# Designing a minibinder against Gar1

The target is the H/ACA RNA-protein complex protein Gar1 from Desulfurococcaceae.

Target sequence: MWIPLYKIGNRVNYRNGALILIKIGYFLHRVPSGKLLVKLSTTNIPRLGSKVLNSKGEVIGFVCDIIGPVRSPFAVVKPVGAEVQVNQYEEVFLRR

Starting binder sequence: MSRELRRVEEAYERKYGPAPSSLPRYYRLYKLYRRFGADDPRVQRLAQELVDELVNDFGFPEEDARASVAVDFEAVEEVAEELEAEQ

Co-folded model of the target and the binder:
């Protein structure tokens, strides 16, 4: 599977016009309730209610919970609508 | 418990980052554990409910769910004991 990485090192950020995106992890799968399960891959743990964006800067949902072990957490994301499209392992972001 | 819970939540967040919605149940588990011990049915039941949530609602393998609950209980225990020592 081809996944381009355009940032090297410990910090992964996208710049899109006036929008600065901070990577927080990647989408794993939907859970039975229809919410999105995101594996958090950074110490930048989102607060509840945070907007979650795709790499284009489009809002895909909002953080409604943090779960899993304290040192290896997941975010539970309520999608903005049932038709939100994310592919497994796509990176997800907060807006600065 | 709301004042005590808020203090635990704030201390947890200073140390670990945003608290999960399950934090109140981990604090209740801590309180039950302190009063009645690990073998008490109420302690066992609440711990199992936390495990079952991870398995049934979030798709964790049972072994991972048990490990996660143990780790998060220990995190809450640590924070709560630190706050008690400061009083």
């Amino acid at each position: 599977m081809w996944i381009p990485l355009y940032k090297i090192g410990n910090r992964v950020n996208y710049r899109n016009g006036a929008l600065i995106l901070i990577k927080i992890g990647y989408f794993l799968h939907r859970v039975p309730s229809g919410k999105l399960l995101v594996k958090l891959s950074t110490t930048n743990i989102p607060r509840l209610g945070s907007k979650v964006l795709n790499s284009k800067g489009e809002v895909i949902g909002f953080v409604c919970d943090i779960i899993g072990p304290v040192r290896s957490p997941f975010a539970v994301v309520k999608p903005v609508g049932a038709e939100v499209q994310v592919n497994q392992y796509e990176e997800v972001f907060l807006r600065r | 418990m709301s004042r005590e819970l808020r203090r635990v939540e704030e201390a947890y967040e200073r140390k670990y980052g945003p608290a999960p919605s399950s934090l109140p149940r981990y604090y209740r588990l801590y309180k039950l554990y302190r009063r009645f011990g690990a073998d008490d049915p109420r302690v066992q039941r609440l711990a199992q409910e936390l495990v079952d949530e991870l398995v049934n609602d979030f798709g964790f393998p049972e072994e991972d769910a048990r490990a996660s609950v143990a780790v998060d209980f220990e995190a809450v225990e640590e924070v709560a004991e630190e706050l008690e020592a400061e009083q």

All structures and binding effects described here are computed predictions rather than measurements.

## The binder's loops and neighboring helices

The first candidate has aspartate in place of Pro20 and asparagine in place of Phe60. It is expected to be a much weaker binder than the starting design, which remains the reference, the design to beat. Binder Pro20 only grazes the target, but Phe60 rests against the target's Ile67, Gly68 and Phe74. The candidate cannot be placed reliably on the target. Putting a small amide on this nonpolar patch is a plausible cause, although either replacement could contribute.

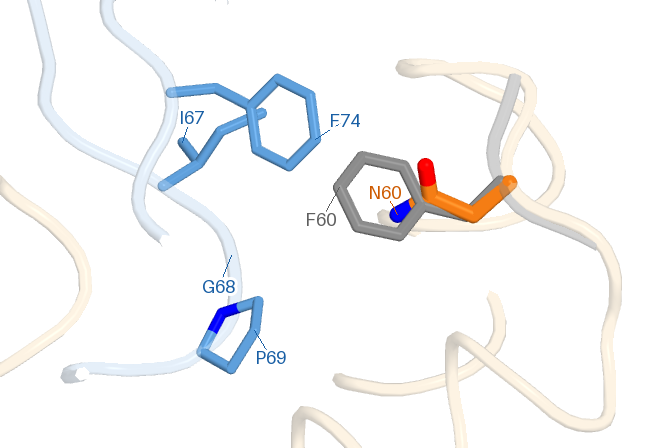
Asparagine in place of binder Phe60, overlaid on the reference pose near target Ile67, Gly68, Pro69 and Phe74, with the old side chain gray, the new one orange and target residues blue. In every panel, a dashed line is a polar contact in that particular model; some don't hold up in repeat predictions, and the text doesn't count them.

With glutamine in place of Asn56 and methionine in place of Asp72, predicted binding is essentially unchanged, and neither is kept. Either amide at binder position 56 just brushes target Pro32. In the binder's fourth helix, Asp72 touches target Pro69 and hydrogen-bonds to the backbone of Val70, whereas methionine simply lies against Val70. Nonpolar contact may compensate for the missing bond.

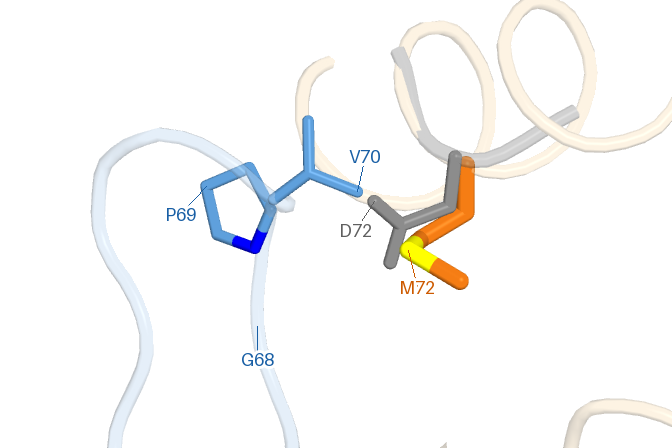
Methionine in place of binder Asp72, beside target Gly68, Pro69 and Val70.

Valine in place of Pro20, together with phenylalanine in place of Leu54, gives a candidate predicted to bind more weakly. Leu54, in the binder's third helix, sits against target Ile67. The new contacts are uncertain because no dependable pose emerges. A rigid ring may crowd a site that suits leucine, or the loop may miss the stiffness of proline.

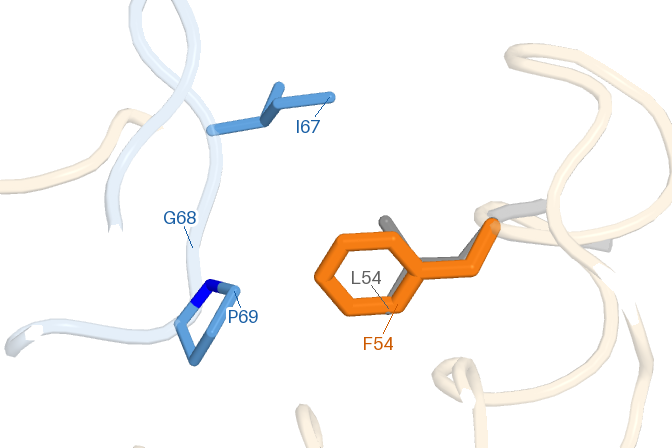
Phenylalanine in place of binder Leu54, near target Ile67, Gly68 and Pro69.

The next candidate alters the first helix, with aspartate in place of Tyr12 and tyrosine in place of Glu13. Predicted binding is greatly reduced. In the reference, binder Tyr12 covers target Val70 and Glu13 lies at the fringe of target Arg47. The candidate's position is unresolved, but a short, charged aspartate would be a poor substitute for a ring against valine.

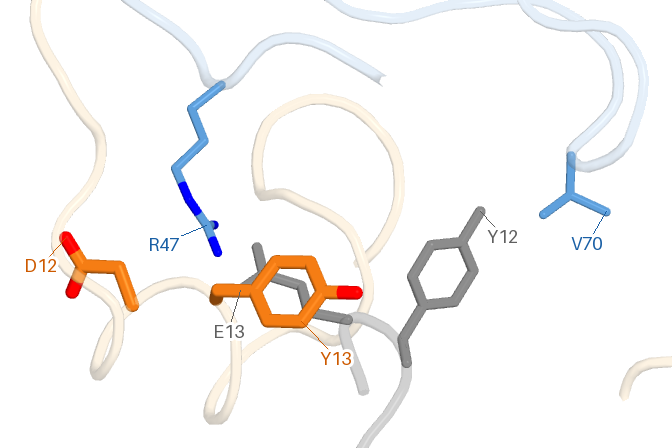
Aspartate and tyrosine in place of binder Tyr12 and Glu13, overlaid on the reference pose near target Arg47 and Val70.

A candidate with arginine in place of Tyr12 and leucine in place of Phe60 is inferior by the score. Both original rings meet nonpolar target surface, at Val70 and around Ile67 respectively, and without them the model finds no convincing arrangement. Leucine preserves the oily character of position 60 but not its flat face, while arginine brings a charge to position 12. Their effects cannot be separated.

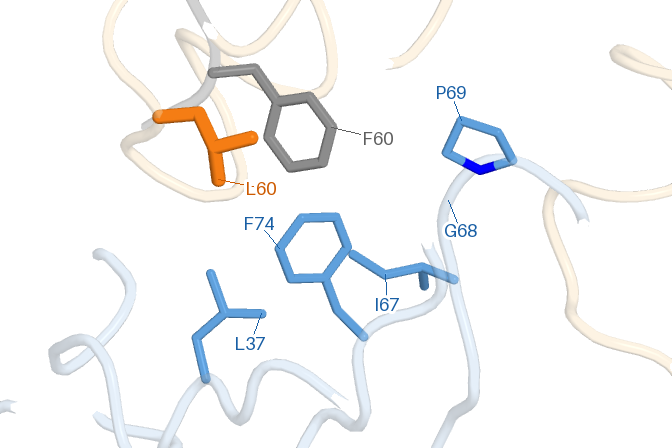
Leucine in place of binder Phe60, near target Leu37, Ile67, Gly68, Pro69 and Phe74.

## The fourth helix and the target's central loop

Lysine in place of Ala19 and asparagine in place of Asp72 yield a candidate expected to be a much stronger binder. It becomes the reference, carrying both replacements forward. Binder position 19 makes no lasting contact with either side chain. Asn72 retains the contact with target Pro69 and the hydrogen bond to the Val70 backbone, and adds a bond to the Gly68 backbone. Unlike a carboxylate, an amide can donate hydrogen bonds as well as accept them, which may suit this exposed main chain. An indirect contribution from Lys19 remains possible.

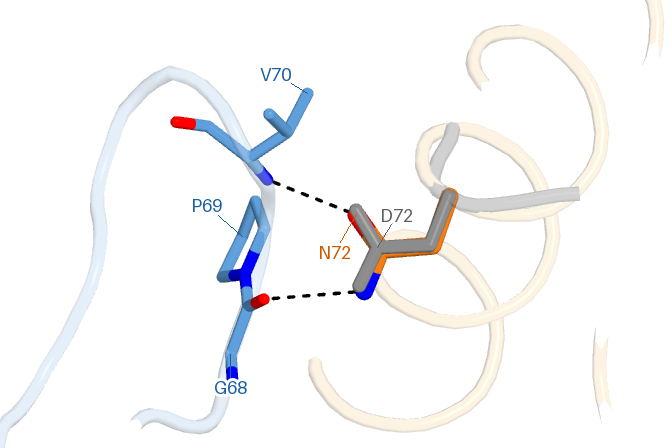
Asparagine in place of binder Asp72, beside target Gly68, Pro69 and Val70.

Predicted binding is far weaker with phenylalanine in place of Asn56 and methionine in place of Ala75. The original binder residues only skim target Pro32 and Val70, respectively. The larger side chains might lack room, but with no trustworthy pose the contacts offer no explanation.

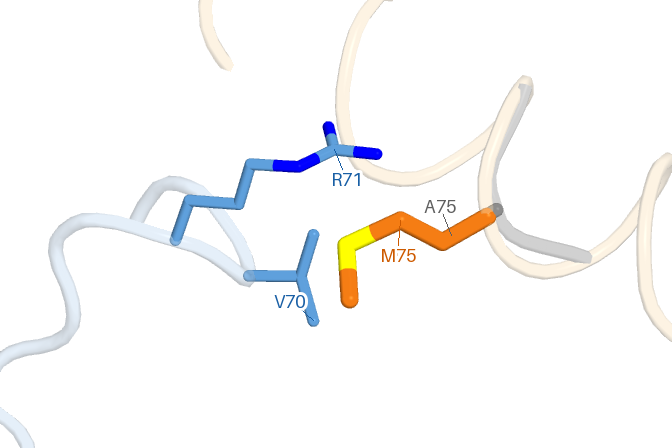
Methionine in place of binder Ala75, overlaid on the reference pose near target Val70 and Arg71.

Another candidate combines asparagine in place of Asp57 with leucine in place of Asn72. It is predicted to bind much more weakly, and its placement is uncertain. Binder Asp57 is marginal to target Val31 and Pro32, while a leucine side chain cannot reproduce the hydrogen bonds of Asn72. This fits an advantage for the amide, though the earlier methionine suggests that a nonpolar residue at 72 is not harmful in every setting.

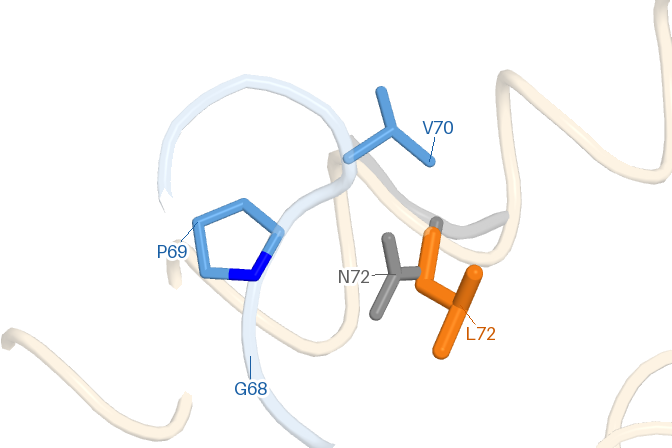
Leucine in place of binder Asn72, near target Gly68, Pro69 and Val70.

With isoleucine in place of Tyr12 and tyrosine in place of Ser68, predicted binding is reduced. Binder position 12 has only a faint contact with target Val70, both in the current reference and here. Binder Ser68 fits against target Gly68 and Pro69, whereas tyrosine meets Pro69 and Phe74. Elsewhere, binder Pro20, Phe60 and Val71 gain contacts, but Leu54 leaves target Ile67 and Phe60 leaves target Gly68. The bulky ring may shift the binder away from a closer fit.

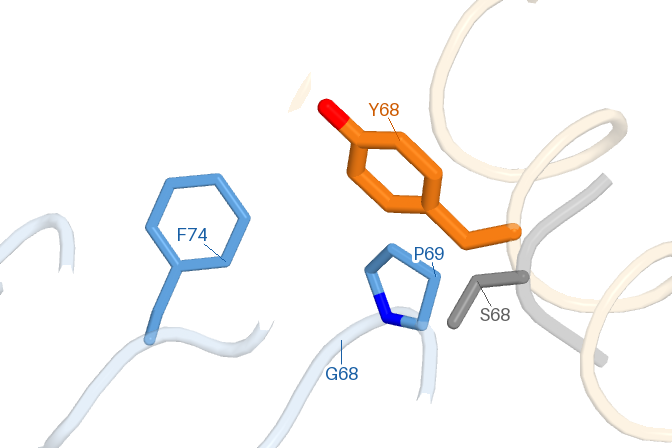
Tyrosine in place of binder Ser68, with target Gly68, Pro69 and Phe74.

## The flanks of the central loop

Phenylalanine in place of Pro18 and valine in place of Phe58 make a candidate that is far inferior by the score. Binder Pro18 nestles against target Ile45, Pro46 and Arg47; the new ring keeps Ile45 but otherwise reaches toward Ile66, Val70 and Pro73. Binder Phe58 spans target Ile67 and Val76, while the shorter valine meets Leu37 and Ile67. Binder Asn72 also parts from target Pro69. Both sites remain hydrophobic, so shape appears to matter beyond oiliness alone.

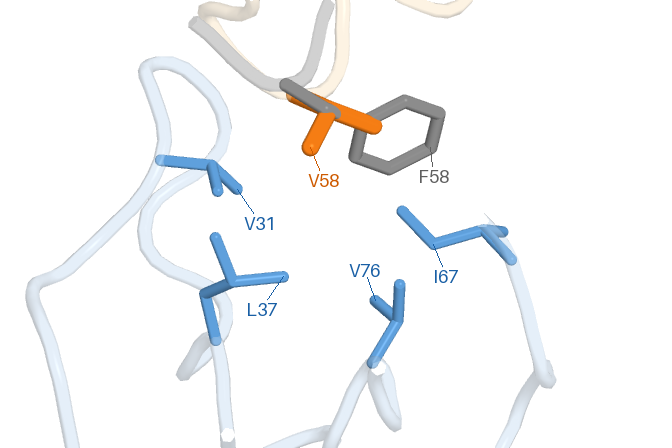
Valine in place of binder Phe58, among target Val31, Leu37, Ile67 and Val76.

Leucine in place of Ser22, as a lone replacement, is expected to make a much weaker binder. This serine in the binder's second helix has no persistent contact with the target, and the candidate has no well-defined pose. The contacts do not explain the result, although serine may help shape the junction between the preceding loop and the helix.

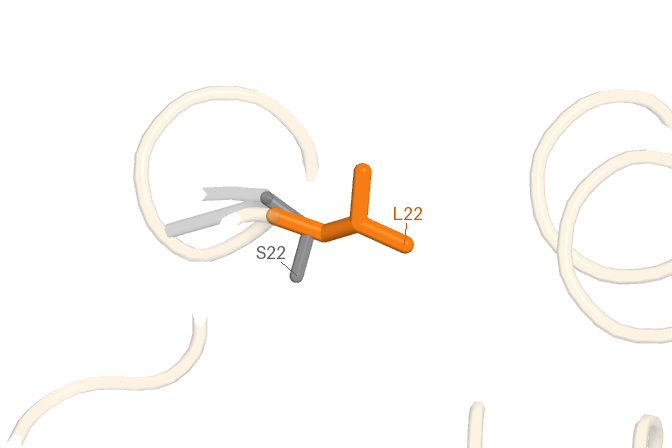
Leucine in place of binder Ser22, overlaid on the reference pose, with no target residue near enough to show.

With glutamate in place of Val71, predicted binding is greatly improved, and this candidate becomes the reference. Binder Val71 hardly reaches target Pro69 and Val70. The longer glutamate lies along target Pro69, Val70 and Arg71 and hydrogen-bonds to the backbone of the latter two. Its carboxylate is a natural partner for backbone NH groups and a nearby positive charge. Binder Asn72 adjusts, giving up its Pro69 contact and its bond to Val70 while resting against that valine. Because the replacement stands alone, the gain belongs to Glu71.

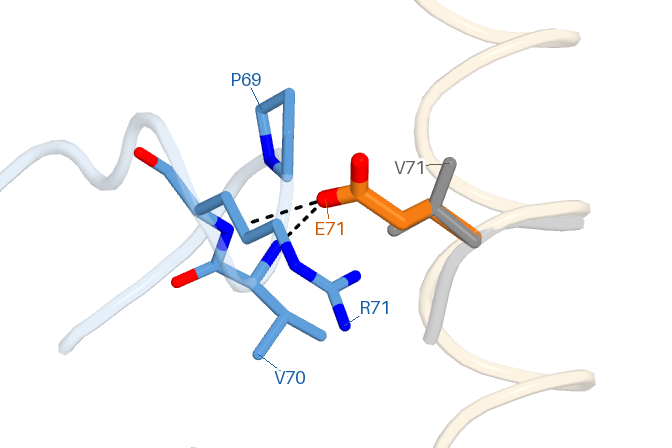
Glutamate in place of binder Val71, beside target Pro69, Val70 and Arg71.

The following candidate carries asparagine in place of Pro20 and tyrosine in place of Glu71. Its predicted binding is much weaker, and it settles into no reliable position. Tyrosine is unlikely to reproduce the carboxylate's hold on the backbone of target Val70 and Arg71. Losing binder Pro20, at the edge of target Asp65 and Ile66, could add to the cost.

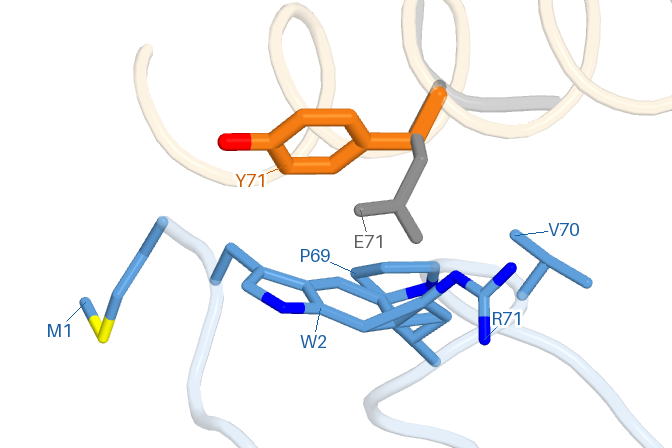
Tyrosine in place of binder Glu71, near target Met1, Trp2, Pro69, Val70 and Arg71.

Leucine in place of Ser22 returns, now in the reference containing Glu71, and is again predicted to bind far more weakly. This time the model yields a pose, with the leucine making no regular target contact. Binder Phe60 gains target Leu37, but binder Glu71 no longer lies against target Arg71, nor Asn72 against Val70. Position 22 seems to act indirectly, perhaps through the binder's own shape.

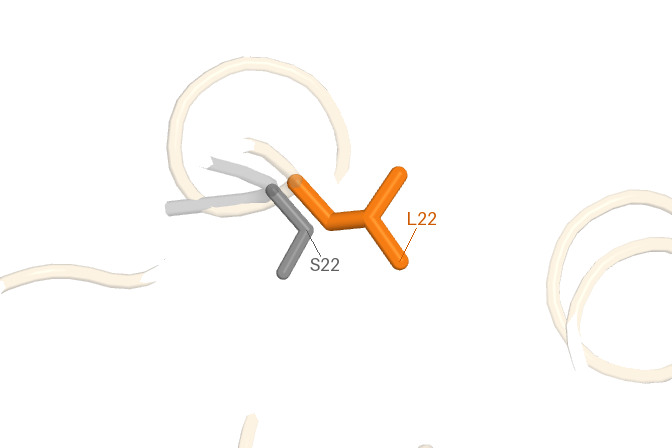
Leucine in place of binder Ser22, with no target residue within drawing range.

Predicted binding is also sharply reduced by tyrosine in place of Ser21 with tryptophan in place of Asp57. Binder Ser21 hydrogen-bonds to target Asp65 through both its backbone and its hydroxyl, and tyrosine preserves only the backbone bond. Trp57, despite its size, remains as peripheral to target Val31 and Pro32 as the aspartate. The lost hydroxyl bond is the clearest suspect, though it is not isolated.

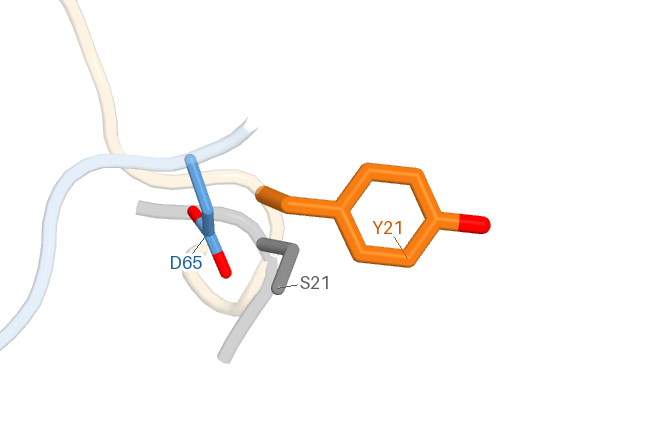
Tyrosine in place of binder Ser21, beside target Asp65.

## The end of the third helix and the interface rim

A candidate with leucine in place of Gly59 and methionine in place of Phe73 is expected to be a stronger binder, and both replacements pass into the new reference. Binder Gly59 has no side chain to offer, whereas leucine reaches target His29 and Pro32. Position 73 stays out of the interface. Binder Phe58 also gains target Val31, and Tyr12 and Ala75 close on target Val70 as Asn72 withdraws from it. The added nonpolar coverage from Leu59 is a likely source of the gain, but Met73 may contribute from within the binder.

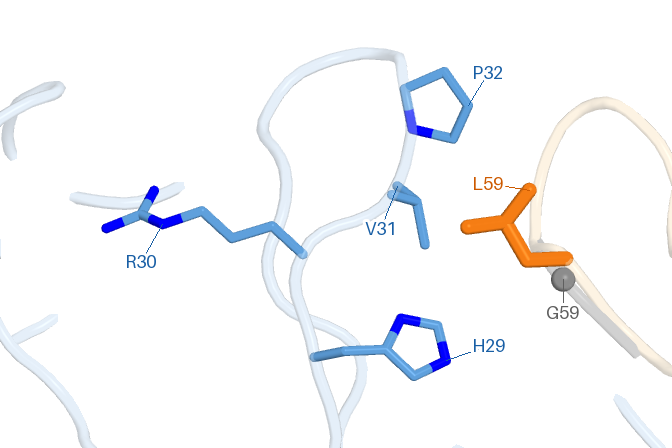
Leucine in place of binder Gly59, beside target His29, Arg30, Val31 and Pro32.

Phenylalanine in place of Tyr12 and glycine in place of Asp57 leave predicted binding about the same, so the reference stands. Binder Phe12 covers target Val70 as tyrosine does, suggesting that the hydroxyl is dispensable. Gly57, like aspartate, stays at the margin of target Val31 and Pro32.

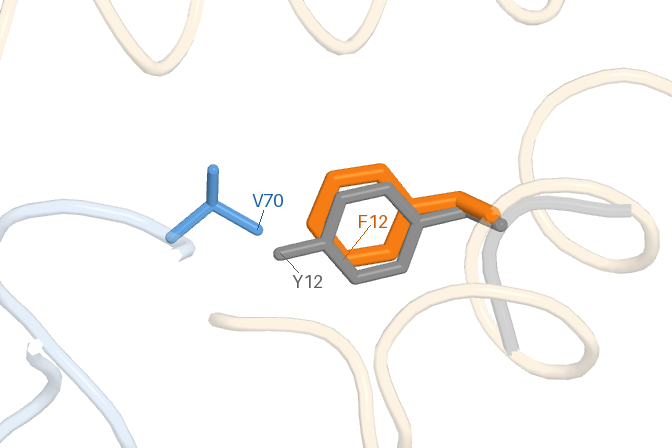
Phenylalanine in place of binder Tyr12, against target Val70.

With histidine in place of Pro20 and tyrosine in place of Leu59, the candidate is predicted to bind more weakly. Binder His20 still only grazes target Asp65 and Ile66, and Tyr59 still meets target His29 and Pro32. The losses lie elsewhere: binder Tyr12 separates from target Val70, and Leu54 from Ile67. Either replacement might disturb how the binder seats.

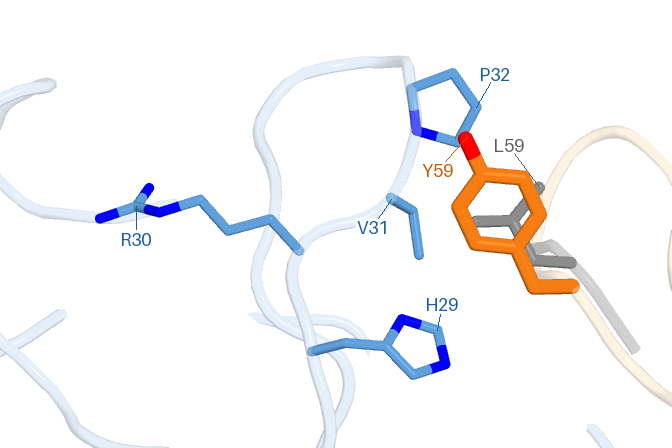
Tyrosine in place of binder Leu59, beside target His29, Arg30, Val31 and Pro32.

Histidine in place of Asn56, paired with aspartate in place of Glu71, leaves predicted binding roughly unchanged, and neither is adopted. Binder position 56 continues to brush target Pro32. In this reference, binder Glu71 also forms a salt bridge with target Arg71. Aspartate keeps that bridge, the Pro69 contact and the bond to the Val70 backbone, but loses the other contacts with Val70 and Arg71. The acidic group appears more important than its reach.

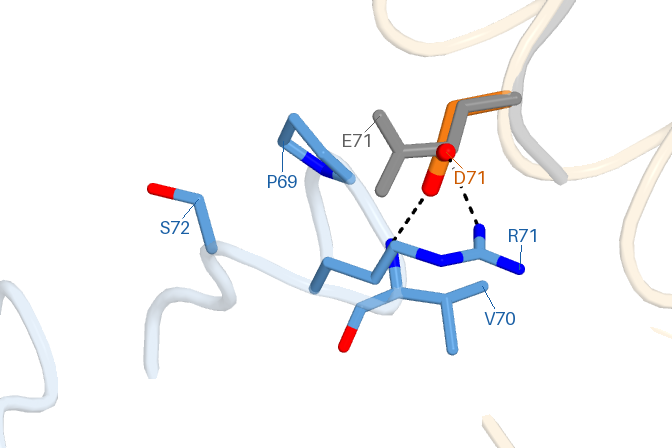
Aspartate in place of binder Glu71, near target Pro69, Val70, Arg71 and Ser72.

## What the Gar1 surface asks of a binder

The best design carries Lys19, Leu59, Glu71, Asn72 and Met73. It has a confidently modelled interface and is predicted to bind much more tightly than the starting design.

Final binder sequence: MSRELRRVEEAYERKYGPKPSSLPRYYRLYKLYRRFGADDPRVQRLAQELVDELVNDFLFPEEDARASVAENMEAVEEVAEELEAEQ

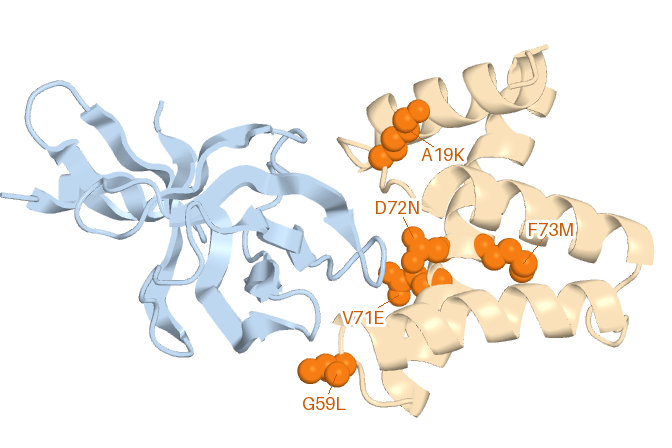
The final complex, with the target pale blue, the binder pale orange and side chains that differ from the start shown as orange spheres.

The predictions favor a binder that pairs nonpolar coverage with precise polar contacts. Binder Leu54, Phe58 and Phe60 surround target Ile67, with the rings extending to Val31, Val76 and Phe74, and Leu59 continues this surface to His29 and Pro32. Target Val70 is covered by Tyr16, a small Ala75 and an aromatic residue at 12, while binder Pro18 meets target Ile45 and Arg47.

The best-supported polar preference is an acid at binder position 71, facing target Arg71 and the adjoining backbone. The predictions also favor asparagine at 72 and a compact serine at 68, both bonded to the backbone of target Gly68, and serine at 21 for target Asp65.

They disfavor leucine at binder position 22, even though it lies outside the interface. With less certainty, since these replacements come in pairs, they argue against removing Pro20, shrinking the rings at 58 and 60, placing a charge at 12, or putting large rings at 18, 21, 54, 68 and 71.